# Nanobody recognition of a phytoplasma DUF2963 protein

The target is the DUF2963 domain-containing protein of Strawberry lethal yellows phytoplasma.

Target sequence: MNYQKTFYYLDGKTKRFVVEYYPDGKLNKATWFHKDGKTINCIIEYNPKTGKKTKYTKYNPDGTVFNEIYYNPNGSIKTTKKILIIHKKTYPK

Starting nanobody, numbered sequentially like the target: EVQLVESGGGLVQAGESLRLSCAASGSAFSFQAVGWYRQPPGKQREGVAAISMFGDPIYAESVKGRFAISKANAKNTVYLQMNSLRPEDTAVYYCKVVYRYKDYWGQGTQVTVSS

This is the structural model for those sequences.
Amino acid sequence: MNYQKTFYYLDGKTKRFVVEYYPDGKLNKATWFHKDGKTINCIIEYNPKTGKKTKYTKYNPDGTVFNEIYYNPNGSIKTTKKILIIHKKTYPK
Amino acid sequence: EVQLVESGGGLVQAGESLRLSCAASGSAFSFQAVGWYRQPPGKQREGVAAISMFGDPIYAESVKGRFAISKANAKNTVYLQMNSLRPEDTAVYYCKVVYRYKDYWGQGTQVTVSS
């Protein structure tokens, strides 16, 4: 049973990011949108005990994963997985 | 529970600078987002600047390059440095804090810029 809060650009209308919290108010994840306020740009996941990032997922405009970054407990980058060759599951002709 | 007190407003001449402060009382100031908003005379409240733990600061176009938002978490304080002030910057300035998915607003501080 998690809580969500939407953060907007200063126009108060265009969605910028949405944060999901655990019931105790600790961070679960943040979903960032492109400037259209609709298309997911990236998702950042957090360790609720430390508040530090655990994973960053960047998306292409078509919704496929562009790359992933995994973090060590101290906040330094552990691994980067670049998924440049992921094609859409179907391509006509 | 978070209560916010703005300070640093006043009457200044165009071209001068002011630094607004927003001090939080109560709980430690470990925030998801903080921002400054203003209400010009006879107008609706508008966003001025915001900073979050998740990204770089953002600014309204009318203040970009003149205003700078910052925070000192150890002091539970948010700042707005306002340089090159113009008469159109005249407004009541409010700080807003998002803590544990809730919004908290200050009572406002008046900034008046004379020509």
């Amino acid at each position: 049973m998690n809580y969500q809060k939407t953060f907007y650009y200063l126009d108060g209308k265009t969605k910028r990011f949405v944060v999901e919290y655990y019931p105790d108010g600790k961070l679960n994840k943040a979903t960032w949108f492109h400037k259209d306020g609709k298309t997911i740009n990236c998702i950042i996941e957090y360790n609720p005990k430390t508040g530090k990032k655990t994973k960053y997922t960047k998306y292409n405009p078509d919704g496929t994963v562009f790359n992933e970054i995994y973090y060590n407990p101290n906040g330094s980058i552990k691994t980067t997985k670049k998924i440049l060759i992921i094609h859409k599951k179907t391509y006509p002709k | 529970e978070v209560q916010l007190v703005e300070s640093g407003g006043g009457l200044v001449q165009a071209g001068e600078s002011l630094r607004l402060s927003c001090a939080a009382s109560g709980s430690a100031f470990s925030f998801q987002a903080v921002g400054w908003y203003r209400q010009p005379p006879g107008k609706q409240r508008e966003g001025v600047a915001a900073i979050s733990m998740f990204g770089d600061p953002i600014y309204a176009e009318s203040v970009k390059g003149r205003f700078a938002i910052s925070k000192a978490n150890a002091k539970n304080t948010v700042y707005l440095q306002m340089n090159s002030l113009r008469p159109e910057d005249t407004a009541v300035y409010y700080c807003k804090v998002v803590y544990r998915y809730k919004d908290y607003w200050g009572q406002g501080t008046q900034v008046t810029v004379s020509s």

All structures and binding effects described here are computed predictions, not measurements.

## 1. A33G+F54Y

Binder A33, in CDR1, rests on target F7, while F54, in CDR2, lies against target F17, V19, L27, W32 and Y46. In silico, this variant's affinity declines relative to the starting design, which remains the working design. No reliable binding pose emerges. Removing a methyl group or bringing a hydroxyl into a hydrophobic patch could each be responsible.

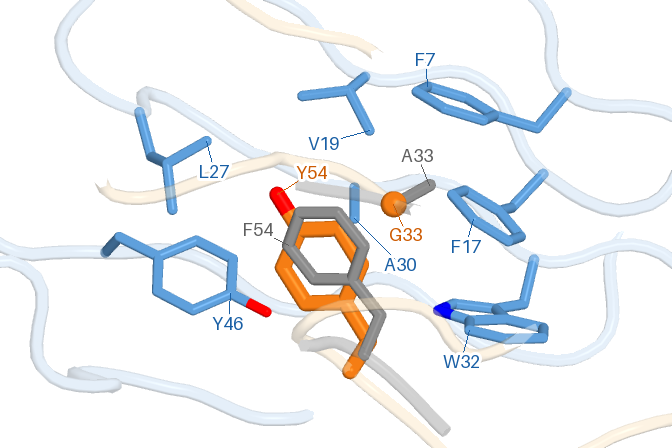
A33G+F54Y overlaid on the earlier pose near target F7, F17 and W32, with old side chains gray, new ones orange and target residues blue. Only one of the repeated predictions is pictured each time, with dashes for its possible hydrogen bonds; the discussion ignores those that don't recur across predictions.

## 2. G55V+K102E

Binder G55 (CDR2) grazes target W32, and K102 (CDR3) has no lasting contact. G55V+K102E is predicted to impair binding severely and is discarded. The variant cannot be placed with confidence, and the sparse original contacts do not explain the loss.

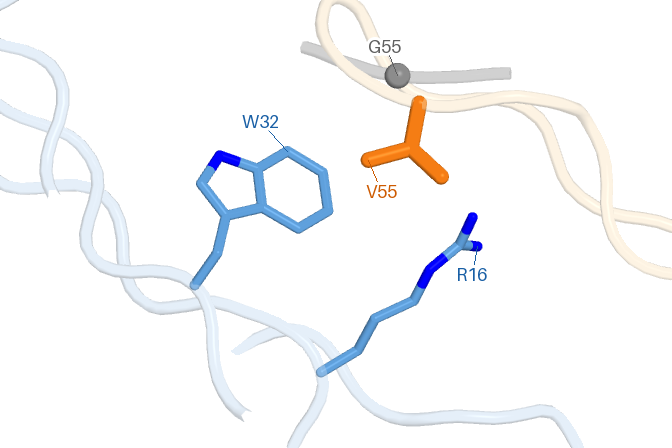
G55V beside target R16 and W32.

## 3. M53N+F54L+G55N

In CDR2, binder M53 contacts target L27, F54 covers the hydrophobic patch around target F17, and G55 brushes target W32. With these three mutations, the modelled complex seems more loosely bound, so none is kept. Its geometry is uncertain. Trading methionine and an aromatic ring for smaller side chains may leave too little nonpolar surface.

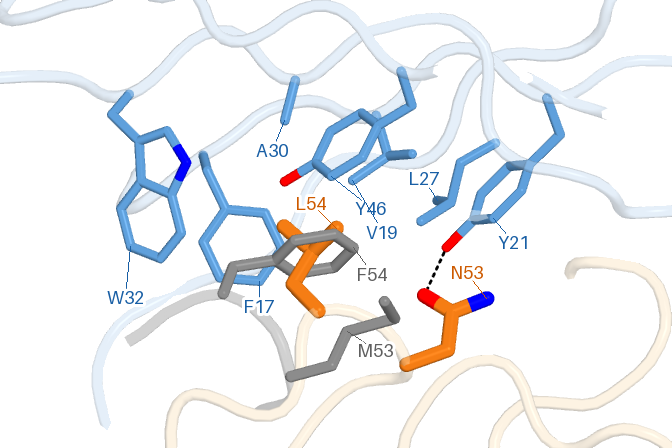
M53N and F54L near target F17, L27 and W32.

## 4. V98K+Y101V

In CDR3, binder V98 sits against target K5 and F7, and Y101 against target Y3, Y21 and G25. Computed affinity falls below that of the working design, which stands. No dependable pose is found. A positive charge near target K5 and the loss of a ring are both plausible causes.

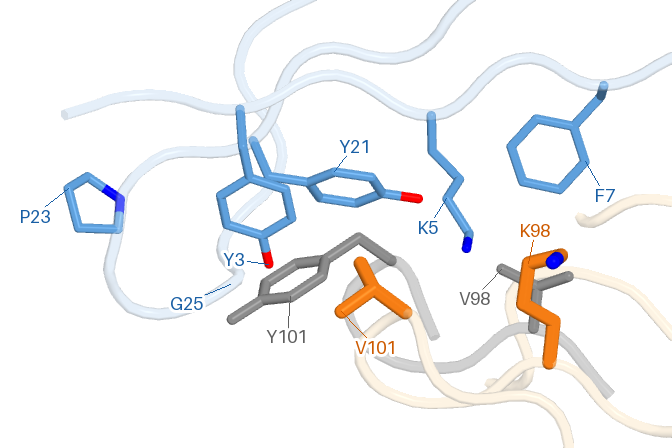
V98K+Y101V with target Y3, K5, F7 and Y21.

## 5. R100Y

Binder R100, in CDR3, hydrogen-bonds to the backbone of target D24 and leans on target G25. R100Y is expected to make little difference to binding and is not adopted. Tyrosine keeps the G25 contact and replaces the D24 bond with a backbone hydrogen bond to target Y21, apparently an even exchange.

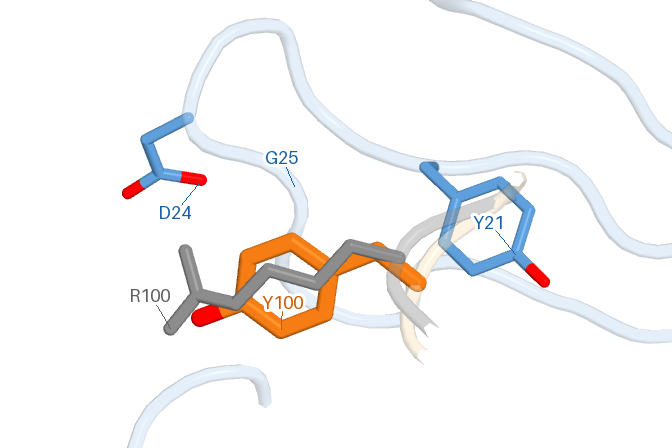
R100Y beside target Y21, D24 and G25.

## 6. I58E+Y101W

Binder I58, in CDR2, touches target Y9, L10 and R16, while Y101 meets target Y3, Y21 and G25. With I58E+Y101W, the predicted complex seems more tightly bound, and this becomes the working design.

E58 still contacts target Y9 and L10, and adds a hydrogen bond to the L10 backbone and a salt bridge to R16. W101 keeps the tyrosine's partners, and binder Q32 gains target F7. Charge pairing is an appealing explanation, but the larger ring may also contribute.

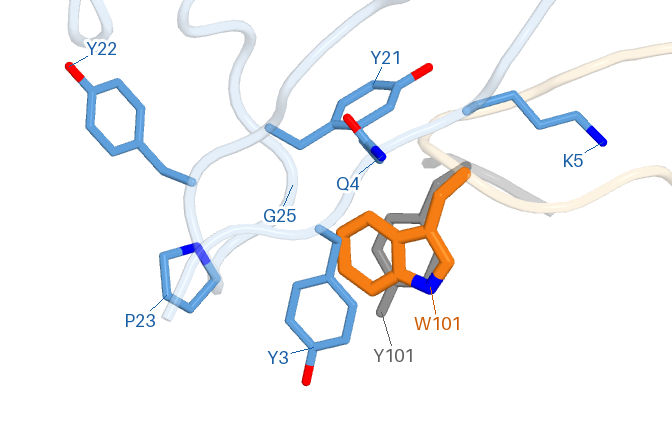
Y101W among target Y3, Y21 and G25.

## 7. G55Y

Binder G55 makes only glancing contact with target R16 and W32. In silico, the G55Y variant's affinity is on par with the working design, which is retained.

The pose shifts. Tyrosine lies against target Y9, R16, W32 and N41, and hydrogen-bonds to N41 and the F33 backbone. Binder Q32 and A33 leave target F7 for F17, while binder S52 loses F17. The new interactions may merely offset those surrendered.

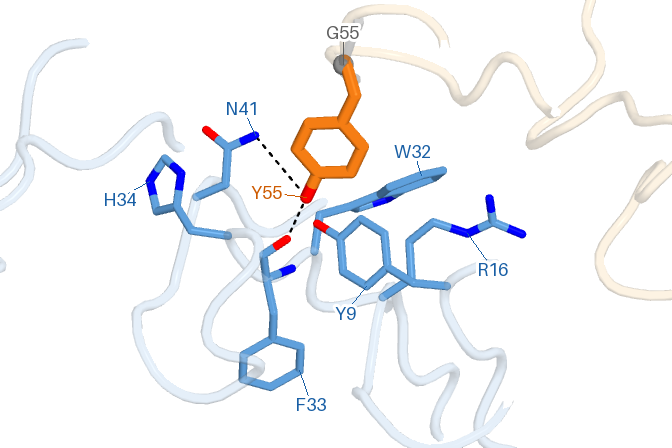
G55Y near target R16, W32 and N41, with the old binder overlaid on the new pose.

## 8. Y59I+R100K

Binder Y59 (CDR2) skims target L10. R100 touches target G25 and hydrogen-bonds to the D24 backbone, with a further backbone bond to target Y21. Y59I+R100K is predicted to leave binding about the same and is set aside. I59 remains marginal, and K100 loses only the D24 bond, which again appears dispensable.

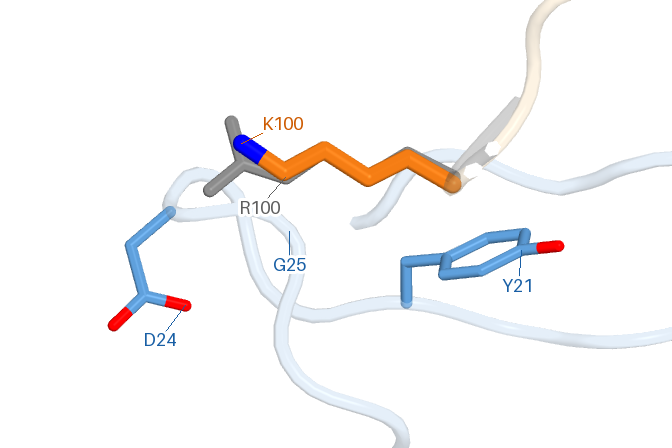
R100K beside target Y21, D24 and G25.

## 9. A33L

Binder A33 offers a single methyl group to target F7. With A33L, the modelled complex seems more tightly bound, and the mutation joins the working design.

The nanobody settles differently, with L33 against target R16 and F17. Binder Q32 and S52 move from target F7 and F17, respectively, to target W32. Framework Y37 reaches target L10, and binder V98 loses target K5. Leucine's larger nonpolar surface probably suits both the phenyl ring and arginine's aliphatic stem, although the benefit may be spread across the rearranged interface.

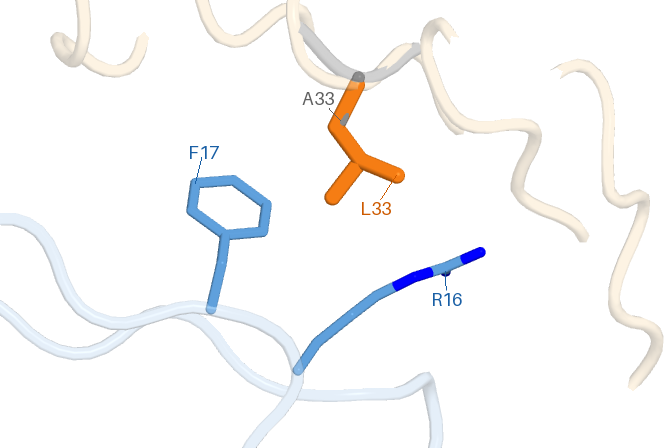
A33L with target R16 and F17, the old binder overlaid on the new pose.

## 10. Q32H

Binder Q32, in CDR1, now rests on target W32. In silico, the Q32H variant's affinity declines, so glutamine stays. Histidine touches the same tryptophan, and the contacts leave the difference unexplained.

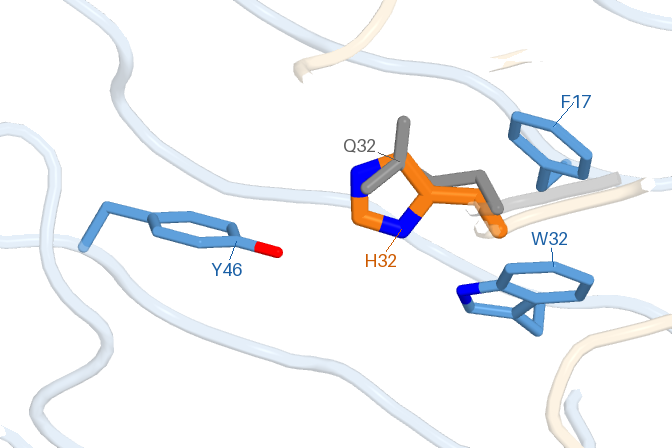
Q32H near target F17, W32 and Y46.

## 11. P57I+W101Y+K102R

Binder P57 (CDR2) has no persistent partner, and K102 just reaches target K5. In the current pose, binder W101 covers target F17, V19, L27, A30, W32 and Y46. P57I+W101Y+K102R is predicted to improve binding, and all three mutations are carried forward.

Y101 keeps those partners except W32, hydrogen-bonds to target Y46 and makes a backbone hydrogen bond to target Y21. I57 and R102 form no stable contacts. Binder S52 loses target W32, and binder D56 loses a backbone bond to target R16. Tyrosine's combination of ring and hydroxyl may suit this site, though its effect is not isolated.

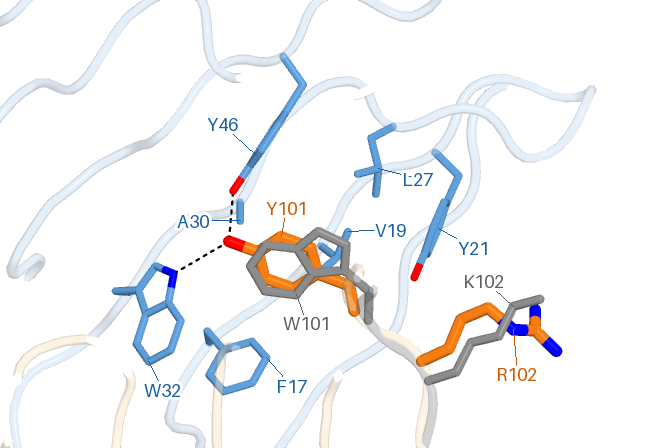
W101Y and K102R, with target F17, V19, Y21 and Y46.

## 12. E58H+Y101R

Binder E58 pairs with target R16 and bonds to the L10 backbone, while Y101 occupies the hydrophobic patch beside target Y46. With E58H+Y101R, the predicted complex seems far more loosely bound, and the working design is unchanged.

H58 stays beside target Y9, L10 and R16 but loses both polar interactions. The pose changes, and R101 leaves the patch for target Y3, K5 and Y21. Breaking the salt bridge and vacating the patch could both be costly.

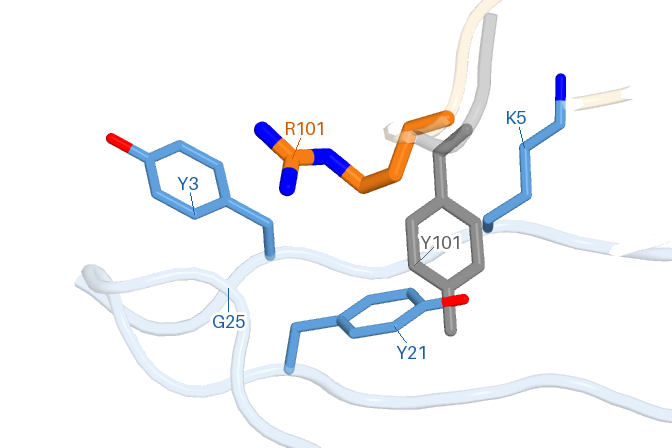
Y101R near target Y3, K5 and Y21, with the old binder overlaid on the new pose.

## 13. D56E+V98Y

Binder D56, in CDR2, lightly touches target R16, and V98 nestles against target F7 and F17. In silico, this variant's affinity drops sharply, and neither mutation is kept.

In an altered pose, E56 gains target W32 and a backbone hydrogen bond to R16. Y98 contacts target K5 and F7 but not F17, and binder Y101 loses target F17 and V19. The bulkier residue at 98 may push CDR3 out of position, though D56E could share the blame.

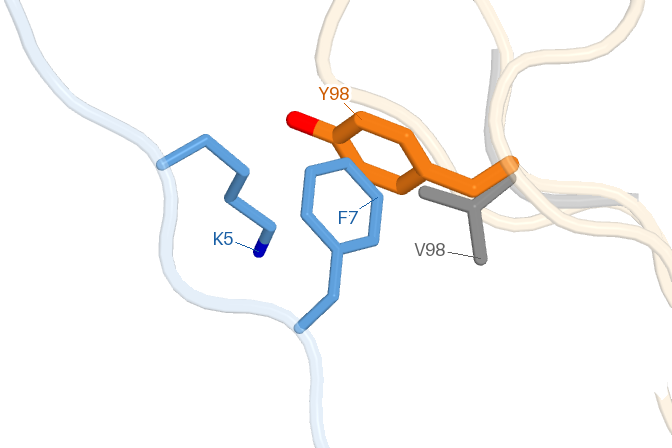
V98Y beside target K5 and F7, with the old binder overlaid on the new pose.

## 14. S52W+Y101E

Binder S52, in CDR2, has only faint contact with target R16 and W32, whereas Y101 both fills the hydrophobic patch and forms hydrogen bonds. S52W+Y101E is expected to weaken binding greatly and is dropped.

The nanobody repositions. W52 spreads over target F7, Y8, Y9, R16 and F17, while E101 touches only target K5. Glutamate is presumably a poor match for the nonpolar patch, and tryptophan may itself displace the binder.

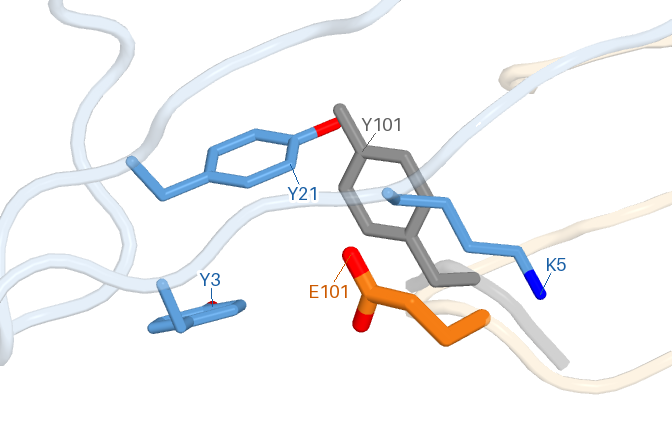
Y101E near target Y3, K5 and Y21, with the old binder overlaid on the new pose.

## 15. V98K

Binder V98 contacts two aromatic rings, target F7 and F17. With V98K, the modelled complex seems much more loosely bound, so valine stays.

Lysine retains only F7. As the pose moves, binder Q32 and M53 lose target W32, and L33 loses target R16, despite some new contacts elsewhere. This single mutation suggests that a long, charged side chain fits poorly against these rings.

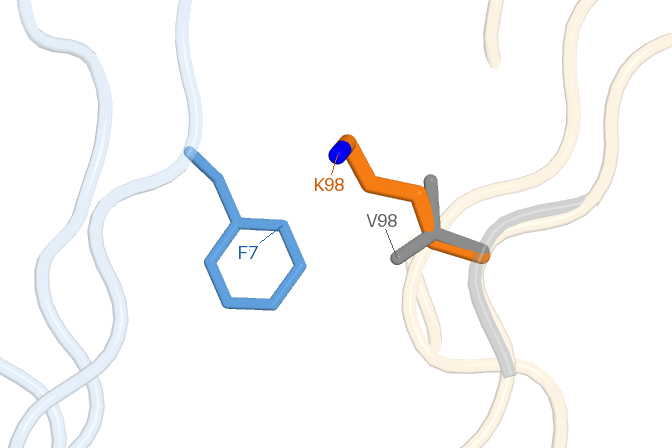
V98K beside target F7, with the old binder overlaid on the new pose.

## 16. D56Y+V98W

Binder D56 lies at the fringe of target R16, and V98 adjoins target F7 and F17. In silico, the D56Y+V98W variant's affinity falls far below that of the working design, and it is not adopted. No trustworthy pose results. Crowding at 98 would agree with the other large replacements there, but D56Y may also contribute.

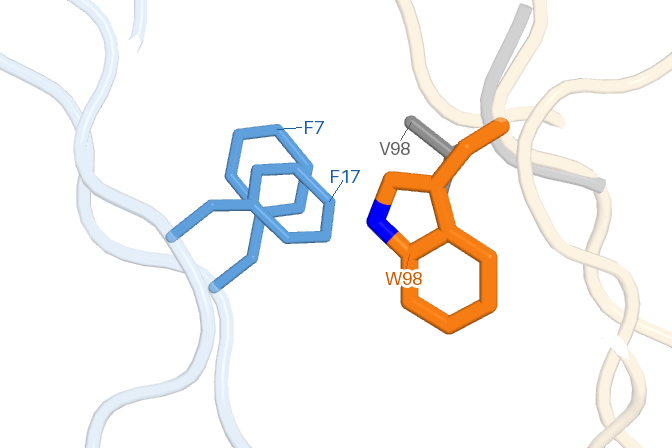
V98W overlaid on the earlier pose beside target F7 and F17.

## What the target asks of a binder

The best design is variant 11, which differs from the start by A33L+P57I+I58E+K102R, with position 101 back to tyrosine. It is predicted to bind far better than the starting nanobody, through a confidently modelled interface.

Final sequence: EVQLVESGGGLVQAGESLRLSCAASGSAFSFQLVGWYRQPPGKQREGVAAISMFGDIEYAESVKGRFAISKANAKNTVYLQMNSLRPEDTAVYYCKVVYRYRDYWGQGTQVTVSS

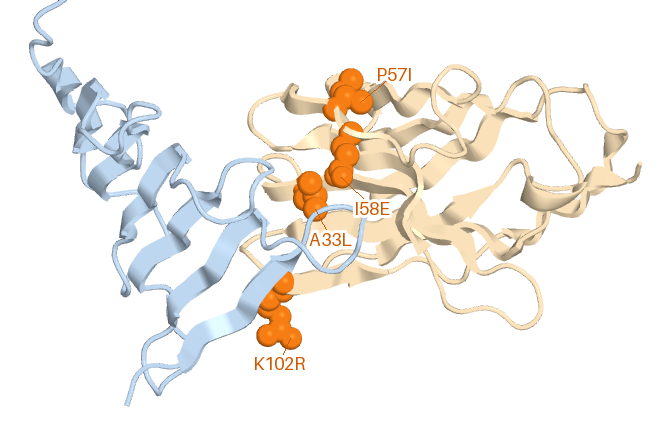
The final complex, with the target pale blue, the binder pale orange and side chains that differ from the start as orange spheres.

The predictions favor covering the target's aromatic and aliphatic strand residues with well-fitted nonpolar side chains. Binder position 33 prefers leucine to alanine, and 98 suits a compact valine against target F7 and F17. Position 101 favors an aromatic ring, with tyrosine covering target F17, V19, L27 and A30 while bonding to Y46. Binder Q32, M53 and F54 gather on target W32, with F54 extending to target C42 and Y56.

Acidic side chains complement the neighboring positive charges: binder E58 pairs with target R16, and binder D103 with target K5. Support for E58 and Y101 comes only from combined mutations.

The predictions argue against lysine at binder position 98 and histidine at 32 and, less directly, against large rings at 98, charge at 101 or replacement of F54. Extra contacts alone, as at binder position 55, need not raise predicted affinity when the rest of the interface moves to accommodate them.